# Reshaping a minibinder against a pyridoxamine 5'-phosphate oxidase domain protein

We start with a helical minibinder of 67 residues, modelled against a pyridoxamine 5'-phosphate oxidase N-terminal domain-containing protein from Actinomycetes.

Here is the target: MDDTWTRVGDEDFVSLTTFRRNGIPVATPVWVAHSGDGSLVVTTPTGSGKVKRLRHNPEVELRPCSRRGTVPEGAPVVLGRAVVEESAETEAHAHRILAAKYKLQFRLVMGIERVMRRGHTDRVILRITPRG

And here is the starting design: MSEEIKDLIKFYFDMWVFESLDEMDDDDETDEEREEAYEELKKKYQSEFNNFIKEFGDDEFIYVLEN

Predicted starting complex, target first:
């Protein structure tokens, strides 16, 4: 079995593609982590286009990328399906997983967000599973 | 402020360029409109980064993160 799912979840950054209603792809770089149950988790602001687009089409594509979203030529394309999870319990769990993976980077980013936004930025979790 | 910490702060603001661009996305946006928005957002977040560094000295911010 190809373990590209495992490898994409281990990347520092993943280009997450979601689709407009007309089928045009929109890619954004994200942090990603294995949640331990075979799914991947991504934290995103509740107002993101990703959330809006997933309401119409839950299919996603994942590619390794640089921190600025540059996808190397020949990068594998991994197919998934995303569900938006909004509960505080899910968010706390996913954020613990992401904090374990990204360590100081995660704490710094969330700390700056708290200072800059005074705790007003709501986040949701994208739970992504393989699709075949 | 250490260059490592400054780079991580810069990363936060660079991340928000893409997140803001994503929030603005809609089905009818042209590539040209998206490019213009991207350039404006880069300027906005560069300014916010500069202001953040100026206002929040690295020692105080690091204490907040560690506690």
């Amino acid at each position: 079995m190809d373990d590209t799912w495992t490898r994409v979840g281990d990347e520092d950054f993943v280009s997450l593609t979601t689709f407009r209603r007309n089928g045009i792809p929109v890619a954004t770089p994200v942090w990603v982590a294995h949640s331990g149950d075979g799914s991947l988790v991504v934290t995103t602001p509740t107002g993101s286009g990703k959330v809006k687009r997933l309401r119409h089409n839950p299919e996603v594509e994942l590619r390794p990328c640089s921190r600025r979203g540059t996808v190397p030529e020949g990068a594998p394309v991994v197919l998934g399906r995303a569900v938006v999870e909004e509960s505080a319990e899910t968010e706390a769990h996913a954020h613990r997983i992401l904090a374990a993976k990204y360590k100081l980077q995660f704490r710094l980013v969330m700390g700056i967000e708290r200072v800059m936004r005074r705790g007003h930025t709501d986040r949701v979790i994208l739970r992504i599973t393989p699709r075949g | 402020m250490s260059e490592e910490i400054k780079d991580l702060i810069k990363f936060y603001f660079d991340m928000w360029v893409f997140e803001s661009l994503d929030e603005m996305d809609d089905d009818d946006e042209t590539d040209e409109e998206r490019e213009e928005a991207y350039e404006e957002l880069k300027k906005k977040y560069q300014s916010e980064f500069n202001n953040f560094i100026k206002e929040f000295g690295d020692d105080e911010f690091i204490y907040v993160l560690e506690n």

The binder's first helix lies across the site. Its Leu8, Tyr12 and Phe13 meet a largely nonpolar target helix running from Leu104 to Arg117, as does the binder's third helix. Further along, acidic binder residues face the target's Arg20, Arg21, Lys50 and Arg53.

Nothing here is measured in a lab: every structure and every outcome comes from computation. We compare each design with the current lead, which at first is the starting design.

## Phe13Leu and Leu65Val

Binder Phe13 rests against the target's Met116, and binder Leu65 against its Leu108 and Gly111. Scoring Phe13Leu with Leu65Val suggests far poorer binding. The binder can no longer be placed reliably, so we have no new contacts to read. Shrinking both side chains may loosen the hold on the target helix, but we cannot separate their effects. We keep the starting design.

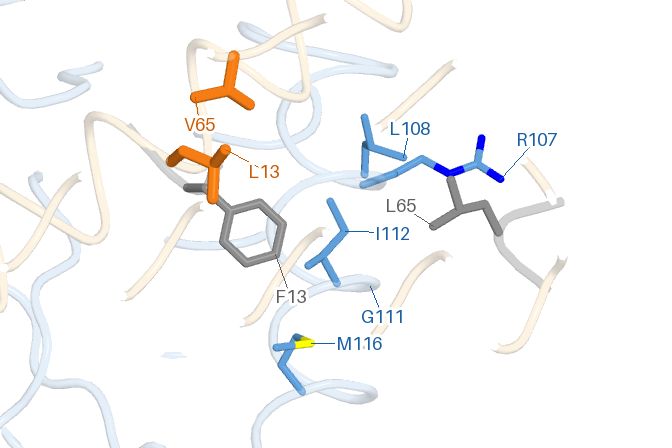
Phe13Leu and Leu65Val, laid onto the earlier design's pose near target Leu108, Gly111 and Met116, with old side chains gray, new ones orange and target residues blue. In every panel, a dashed line is a polar contact in that particular model; the description keeps to bonds found in a majority of the models.

## Trp16Ile, Asp26His and Glu29Phe

Binder Trp16 lies against target Pro45, Arg117 and Thr121. In the binder's loop, Asp26 grazes target Arg20, and Glu29 forms a salt bridge with it. Together, these substitutions are predicted to be roughly neutral for binding.

Ile16 finds no lasting partner, His26 still only grazes Arg20, and Phe29 reaches that arginine through a backbone hydrogen bond. Other contacts come and go, so losses may be offset, but neither the tryptophan nor the salt bridge looks indispensable. The current lead stands.

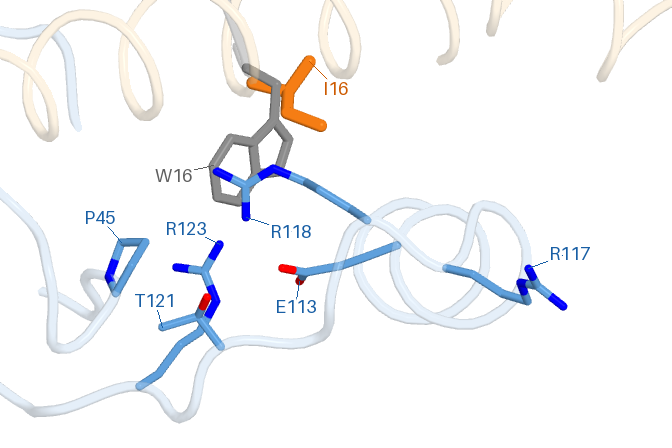
Trp16Ile, with target Pro45, Glu113, Arg117 and Thr121.

## Asp27Leu and Leu65Ile

Binder Asp27 forms a salt bridge with target Arg21 and hydrogen bonds with Arg21 and Asn22, while binder Leu65 meets target Leu108 and Gly111. According to the prediction, this pair makes the binder worse at holding the target.

Leu27 leans on target Arg20 without those polar links, and Ile65 has no stable contact. Putting a hydrocarbon against a polar loop is a plausible cost, though either substitution could be responsible. We keep neither.

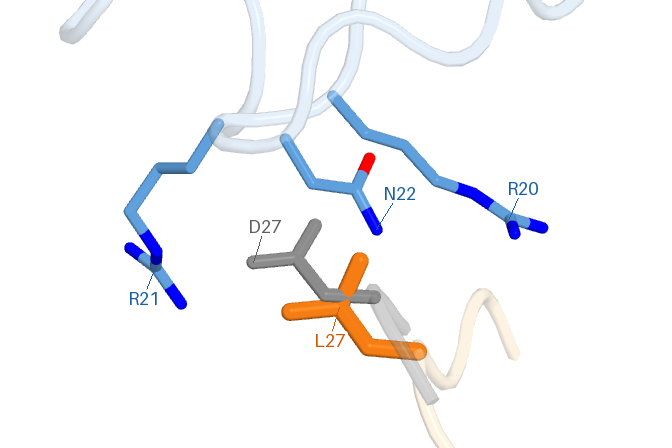
Asp27Leu, with target Arg20, Arg21 and Asn22.

## Trp16Glu and Glu29Met

We return to binder Trp16, against target Pro45, Arg117 and Thr121, and binder Glu29, paired with target Arg20. For Trp16Glu with Glu29Met, predicted binding is higher.

Glu16 forms a salt bridge with Arg117, despite sitting near the target's Glu113, and Met29 makes a backbone hydrogen bond to Arg20. Recall that Phe29 made that bond too, in a neutral design with isoleucine at 16. That points toward the new charge pair as the reason, without isolating it. This becomes the current lead.

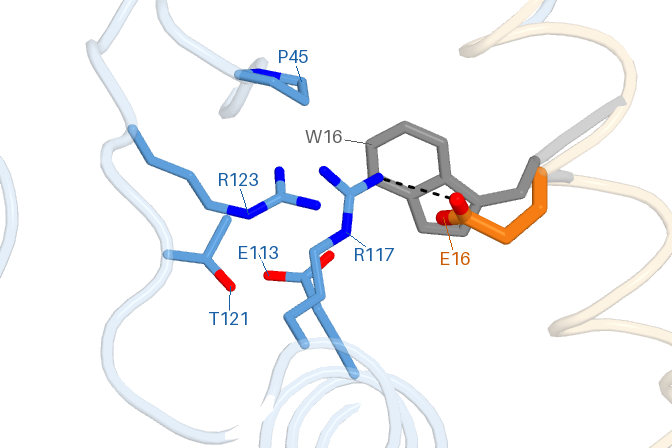
Trp16Glu, with target Pro45, Glu113 and Arg117.

## Lys10Pro

Binder Lys10 sits close to target Arg68, positive beside positive. Scoring Lys10Pro suggests poorer binding.

Pro10 holds no target contact, and the binder's Asp7, Ile9 and Phe13 lose their links to target Arg67, Ile112 and Met116. Proline lacks the backbone hydrogen that a helix needs, so distortion probably outweighs any relief from repulsion. Lysine stays.

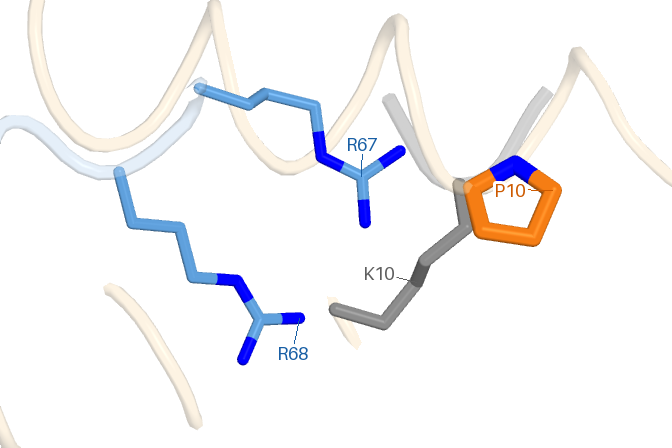
Lys10Pro, with target Arg67 and Arg68.

## Asp14Glu

In the current lead, binder Asp14 forms salt bridges with target Arg67 and Arg68. Asp14Glu is predicted to be favorable for binding.

Glu14 has the same partners, so the contacts alone don't explain the gain. Glutamate reaches further and generally suits a helix better than aspartate, and either property may help. We carry it forward.

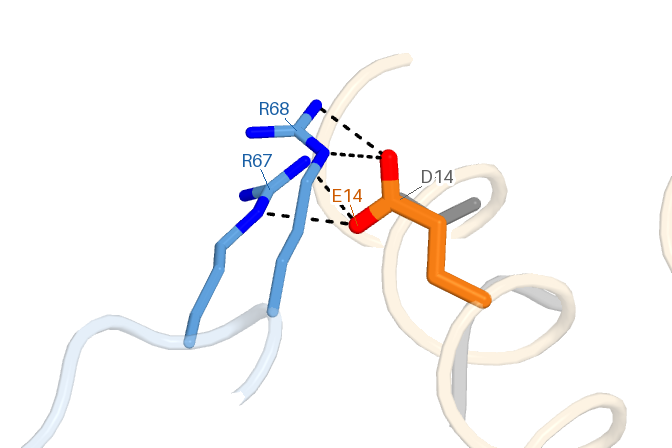
Asp14Glu, with target Arg67 and Arg68.

## Val64Ile

Val64, in the binder's third helix, just brushes target Val115. According to the prediction, Val64Ile makes the binder no better or worse at holding the target.

Ile64 nestles against target Leu108, Gly111 and Ile112, and binder Leu65 picks up target Leu104. Notice that more contact need not improve a prediction. We keep valine.

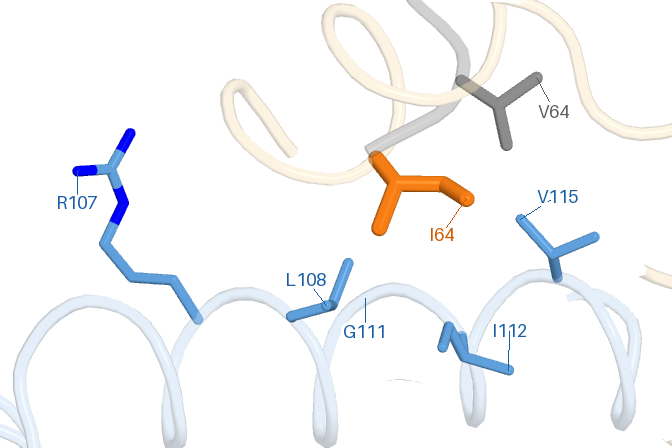
Val64Ile, with the old binder laid onto the new pose beside target Leu108, Gly111, Ile112 and Val115.

## Leu65Ala

Binder Leu65 now rests on target Leu108. For Leu65Ala, predicted binding is steady.

Alanine still reaches Leu108, which suggests that the rest of the leucine side chain adds little. The current lead is unchanged.

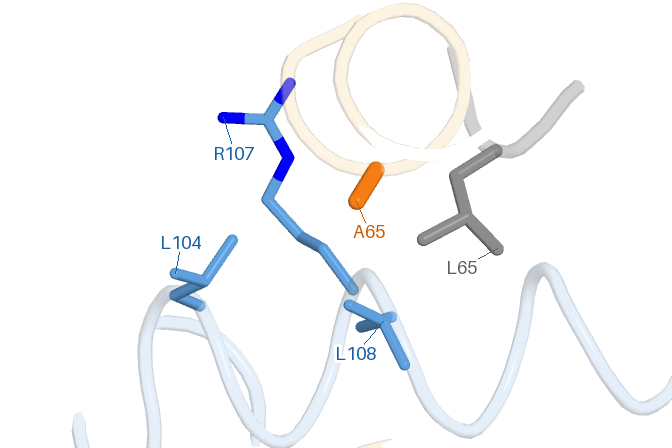
Leu65Ala, with the old binder laid onto the new pose beside target Leu104, Arg107 and Leu108.

## Asn67Ser

The binder's last residue, Asn67, makes glancing contact with target Arg114. Scoring Asn67Ser suggests essentially unchanged binding.

Serine has no persistent partner, but a chain end so lightly engaged probably has little to lose. Asparagine stays.

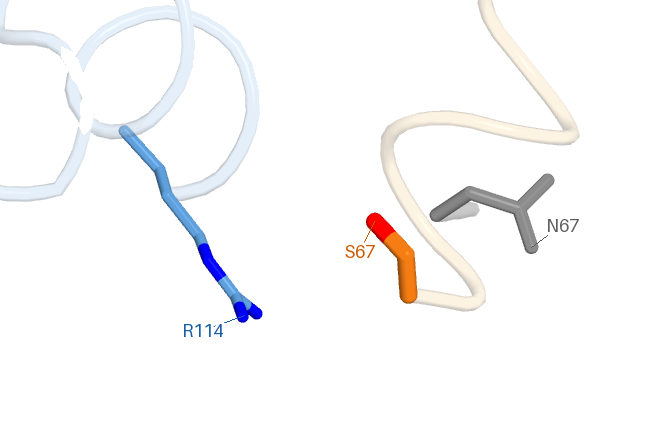
Asn67Ser, with target Arg114.

## Phe11Met, Glu19Gln and Phe61Leu

Binder Phe11 sits among target Phe13, Trp31, Arg67, Gln105 and Val109. Binder Glu19 touches target Pro45 and pairs with Lys50, while binder Phe61 lies on target Leu108. This combination is predicted to be favorable for binding.

Met11 keeps target Phe13, Arg67 and Gln105, and binder Met15 now reaches Trp31. Gln19 stays on Pro45 and trades its salt bridge for a hydrogen bond to target Ser48. Leu61 only skims Leu108, while binder Val64 gains target Gly111 and Ile112. Slimmer side chains may let their neighbors settle in, but no single substitution can take the credit. All three enter the current lead.

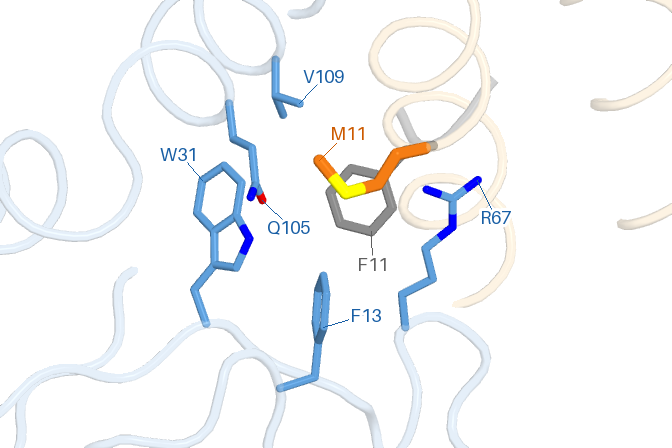
Phe11Met, with target Phe13, Trp31, Arg67, Gln105 and Val109.

## Glu14Tyr

Binder Glu14 forms salt bridges with target Arg67 and Arg68 and lies along the latter. According to the prediction, Glu14Tyr makes the binder worse at holding the target.

Tyrosine touches both arginines and hydrogen bonds to Arg68, but the salt bridges are gone, as is the bond from binder Gln19 to target Ser48. Since aspartate and glutamate both pair with these arginines, the missing negative charge is the likely cause. Glutamate stays.

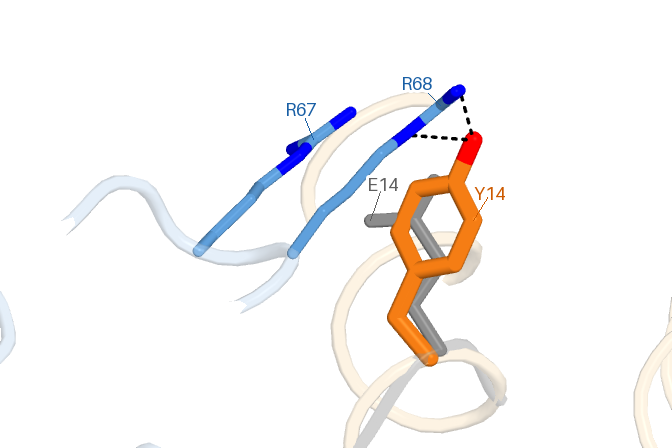
Glu14Tyr, with target Arg67 and Arg68.

## Tyr12Trp, Glu14Lys and Asp22Glu

Binder Tyr12 lies against target Val109, Ile112, Glu113 and Met116, and binder Glu14 pairs with target Arg67 and Arg68. Binder Asp22 hydrogen bonds to the backbone of target Gly49 and Lys50 and forms salt bridges with Lys50 and Arg53. For this combination, predicted binding is far lower.

No dependable binding arrangement emerges. Lysine would face positive charges, tryptophan may crowd the target helix, and glutamate may overshoot the backbone that aspartate fits. Any of these could contribute, and we keep none.

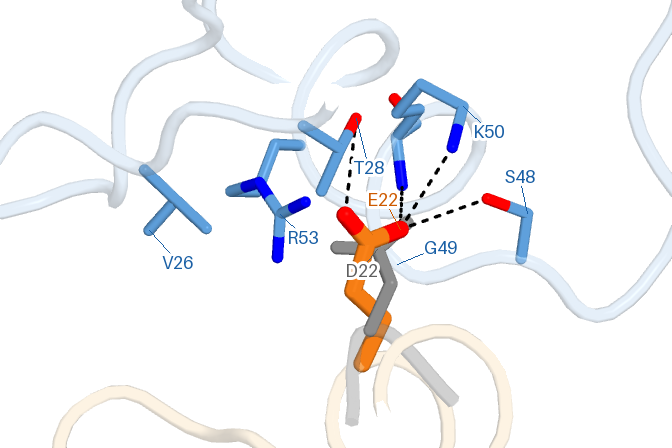
Asp22Glu, with target Thr28, Gly49, Lys50 and Arg53.

## Leu8Arg and Glu16Pro

Binder Leu8 sits against target Leu104, Gln105 and Leu108, and binder Glu16 pairs with target Arg117, close to Glu113. Scoring Leu8Arg with Glu16Pro suggests far poorer binding.

The binder's position is too uncertain to give us contacts. Arginine brings charge to a greasy patch, and proline removes a carboxylate while probably disturbing the main helix. We cannot divide the blame, and the current lead stands.

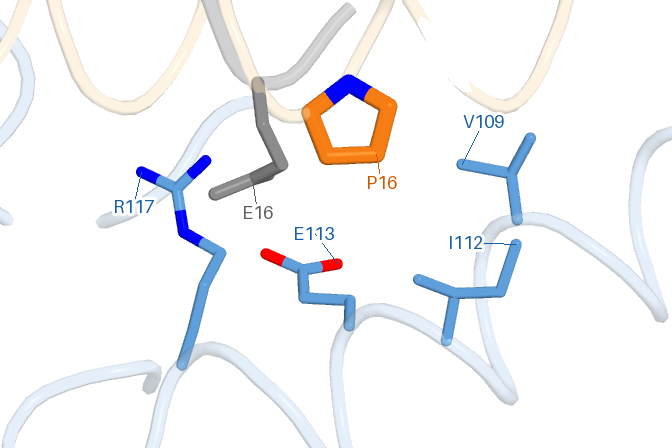
Glu16Pro, with target Glu113 and Arg117.

## Met11Ala and Leu65Val

Binder Met11 touches target Phe13, Arg67 and Gln105. Binder Leu65 meets target Leu104, Arg107 and Leu108, with a backbone hydrogen bond to Arg107. The pair is predicted to be unfavorable for binding.

Ala11 retains only Arg67, while Val65 keeps its neighbors but loses the hydrogen bond. An underfilled space at 11 is one likely cost. Valine may matter too, since side chains that branch near the backbone suit helices less well. We keep neither.

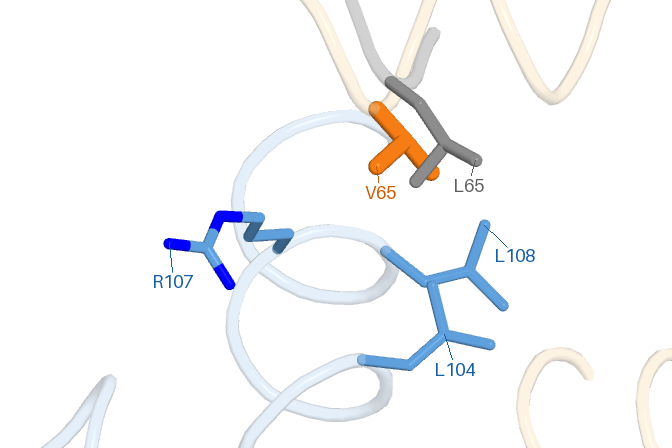
Leu65Val, with target Leu104, Arg107 and Leu108.

## Met11Leu, Asp27Glu and Leu65Ala

Binder Met11 again starts against target Phe13, Arg67 and Gln105. Binder Asp27 touches target Arg21 and hydrogen bonds to its backbone, and binder Leu65 meets target Leu104, Arg107 and Leu108. According to the prediction, these substitutions leave the binder about as good at holding the target.

Leu11 keeps methionine's partners and adds target Val109. Glu27 hydrogen bonds to target Arg21 and Asn22, and Ala65 still touches Arg107 and Leu108. Preserving the chemistry at 11 and 27 seems sufficient, but with no gain the current lead stays.

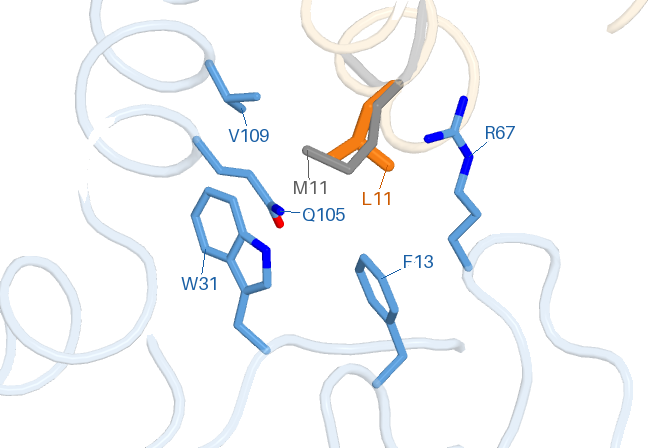
Met11Leu, with target Phe13, Arg67, Gln105 and Val109.

## Leu65Ala, revisited

Now we take Leu65Ala alone, where the binder's leucine touches target Leu104, Arg107 and Leu108 and has its backbone bond to Arg107. For this substitution, predicted binding holds steady.

Only the Leu108 contact survives, so the others appear dispensable. Leucine stays in the current lead.

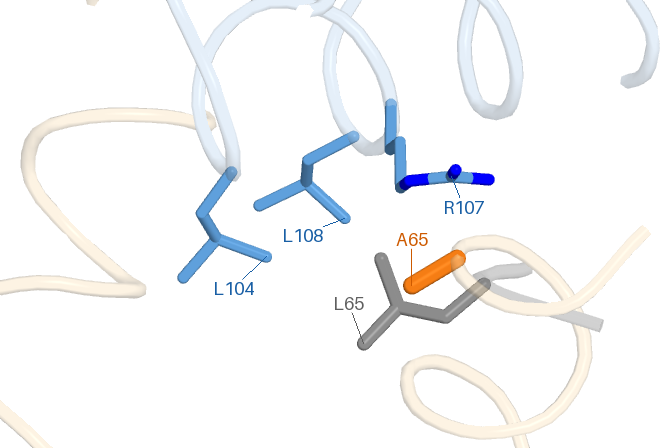
Leu65Ala, with target Leu104, Arg107 and Leu108.

## Lys10Asp and Glu14Pro

Binder Lys10 is near target Arg68, and binder Glu14 pairs with both Arg67 and Arg68. Scoring Lys10Asp with Glu14Pro suggests far poorer binding.

Asp10 gains a salt bridge to Arg68 and a backbone hydrogen bond to Arg67, but Pro14 merely rests against Arg68. The binder's Ile5, Asp7 and Leu8 lose target Leu108, Arg67 and Leu104, respectively. This resembles the disruption from Lys10Pro, making proline the likelier cause, though Asp10 is untested alone. We keep neither.

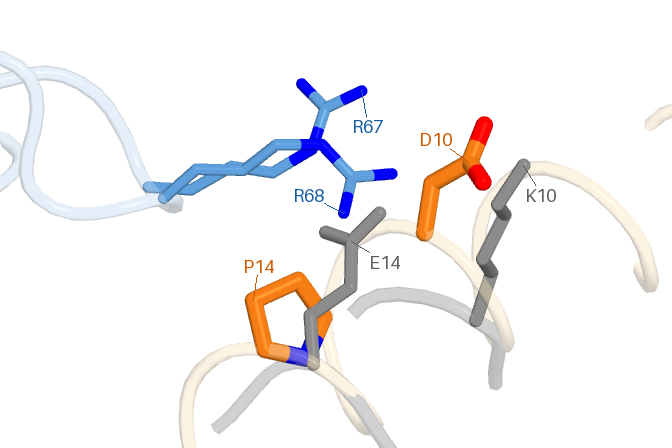
Lys10Asp and Glu14Pro, with target Arg67 and Arg68.

## What this target wants

The best design carries Phe11Met, Asp14Glu, Trp16Glu, Glu19Gln, Glu29Met and Phe61Leu. It is predicted to bind far better than the start, with a confidently modelled interface.

Here is its sequence: MSEEIKDLIKMYFEMEVFQSLDEMDDDDMTDEEREEAYEELKKKYQSEFNNFIKEFGDDELIYVLEN

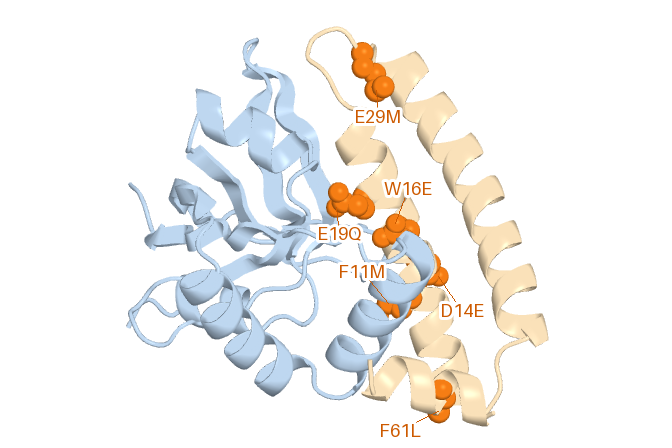
The final complex, with the target pale blue, the binder pale orange and side chains that differ from the start as orange spheres.

The predictions favor an unbroken first helix that brings nonpolar side chains to the target's helix and acids to its arginines. The clearest case is glutamate at binder position 14, facing target Arg67 and Arg68. Glutamate at 16, facing target Arg117, and glutamine at 19, beside target Ser48, are supported only in combination. Position 11 appears to suit methionine or leucine, with enough bulk to reach target Phe13 and Gln105.

The modelled interface also rests on binder Leu8, Tyr12 and Phe13 against the target helix, Asp22 at target Gly49, Lys50 and Arg53, and an acid at 27 beside target Arg21. These are sensible to retain, although none is tested alone. The binder's far end is more forgiving, accepting isoleucine at 64, alanine at 65 and serine at 67 without predicted gain.

The predictions argue against proline in the first helix and against giving up the negative charge at 14. More tentatively, they discourage arginine at 8, alanine at 11, and valine or isoleucine at 65, which appear only alongside other substitutions.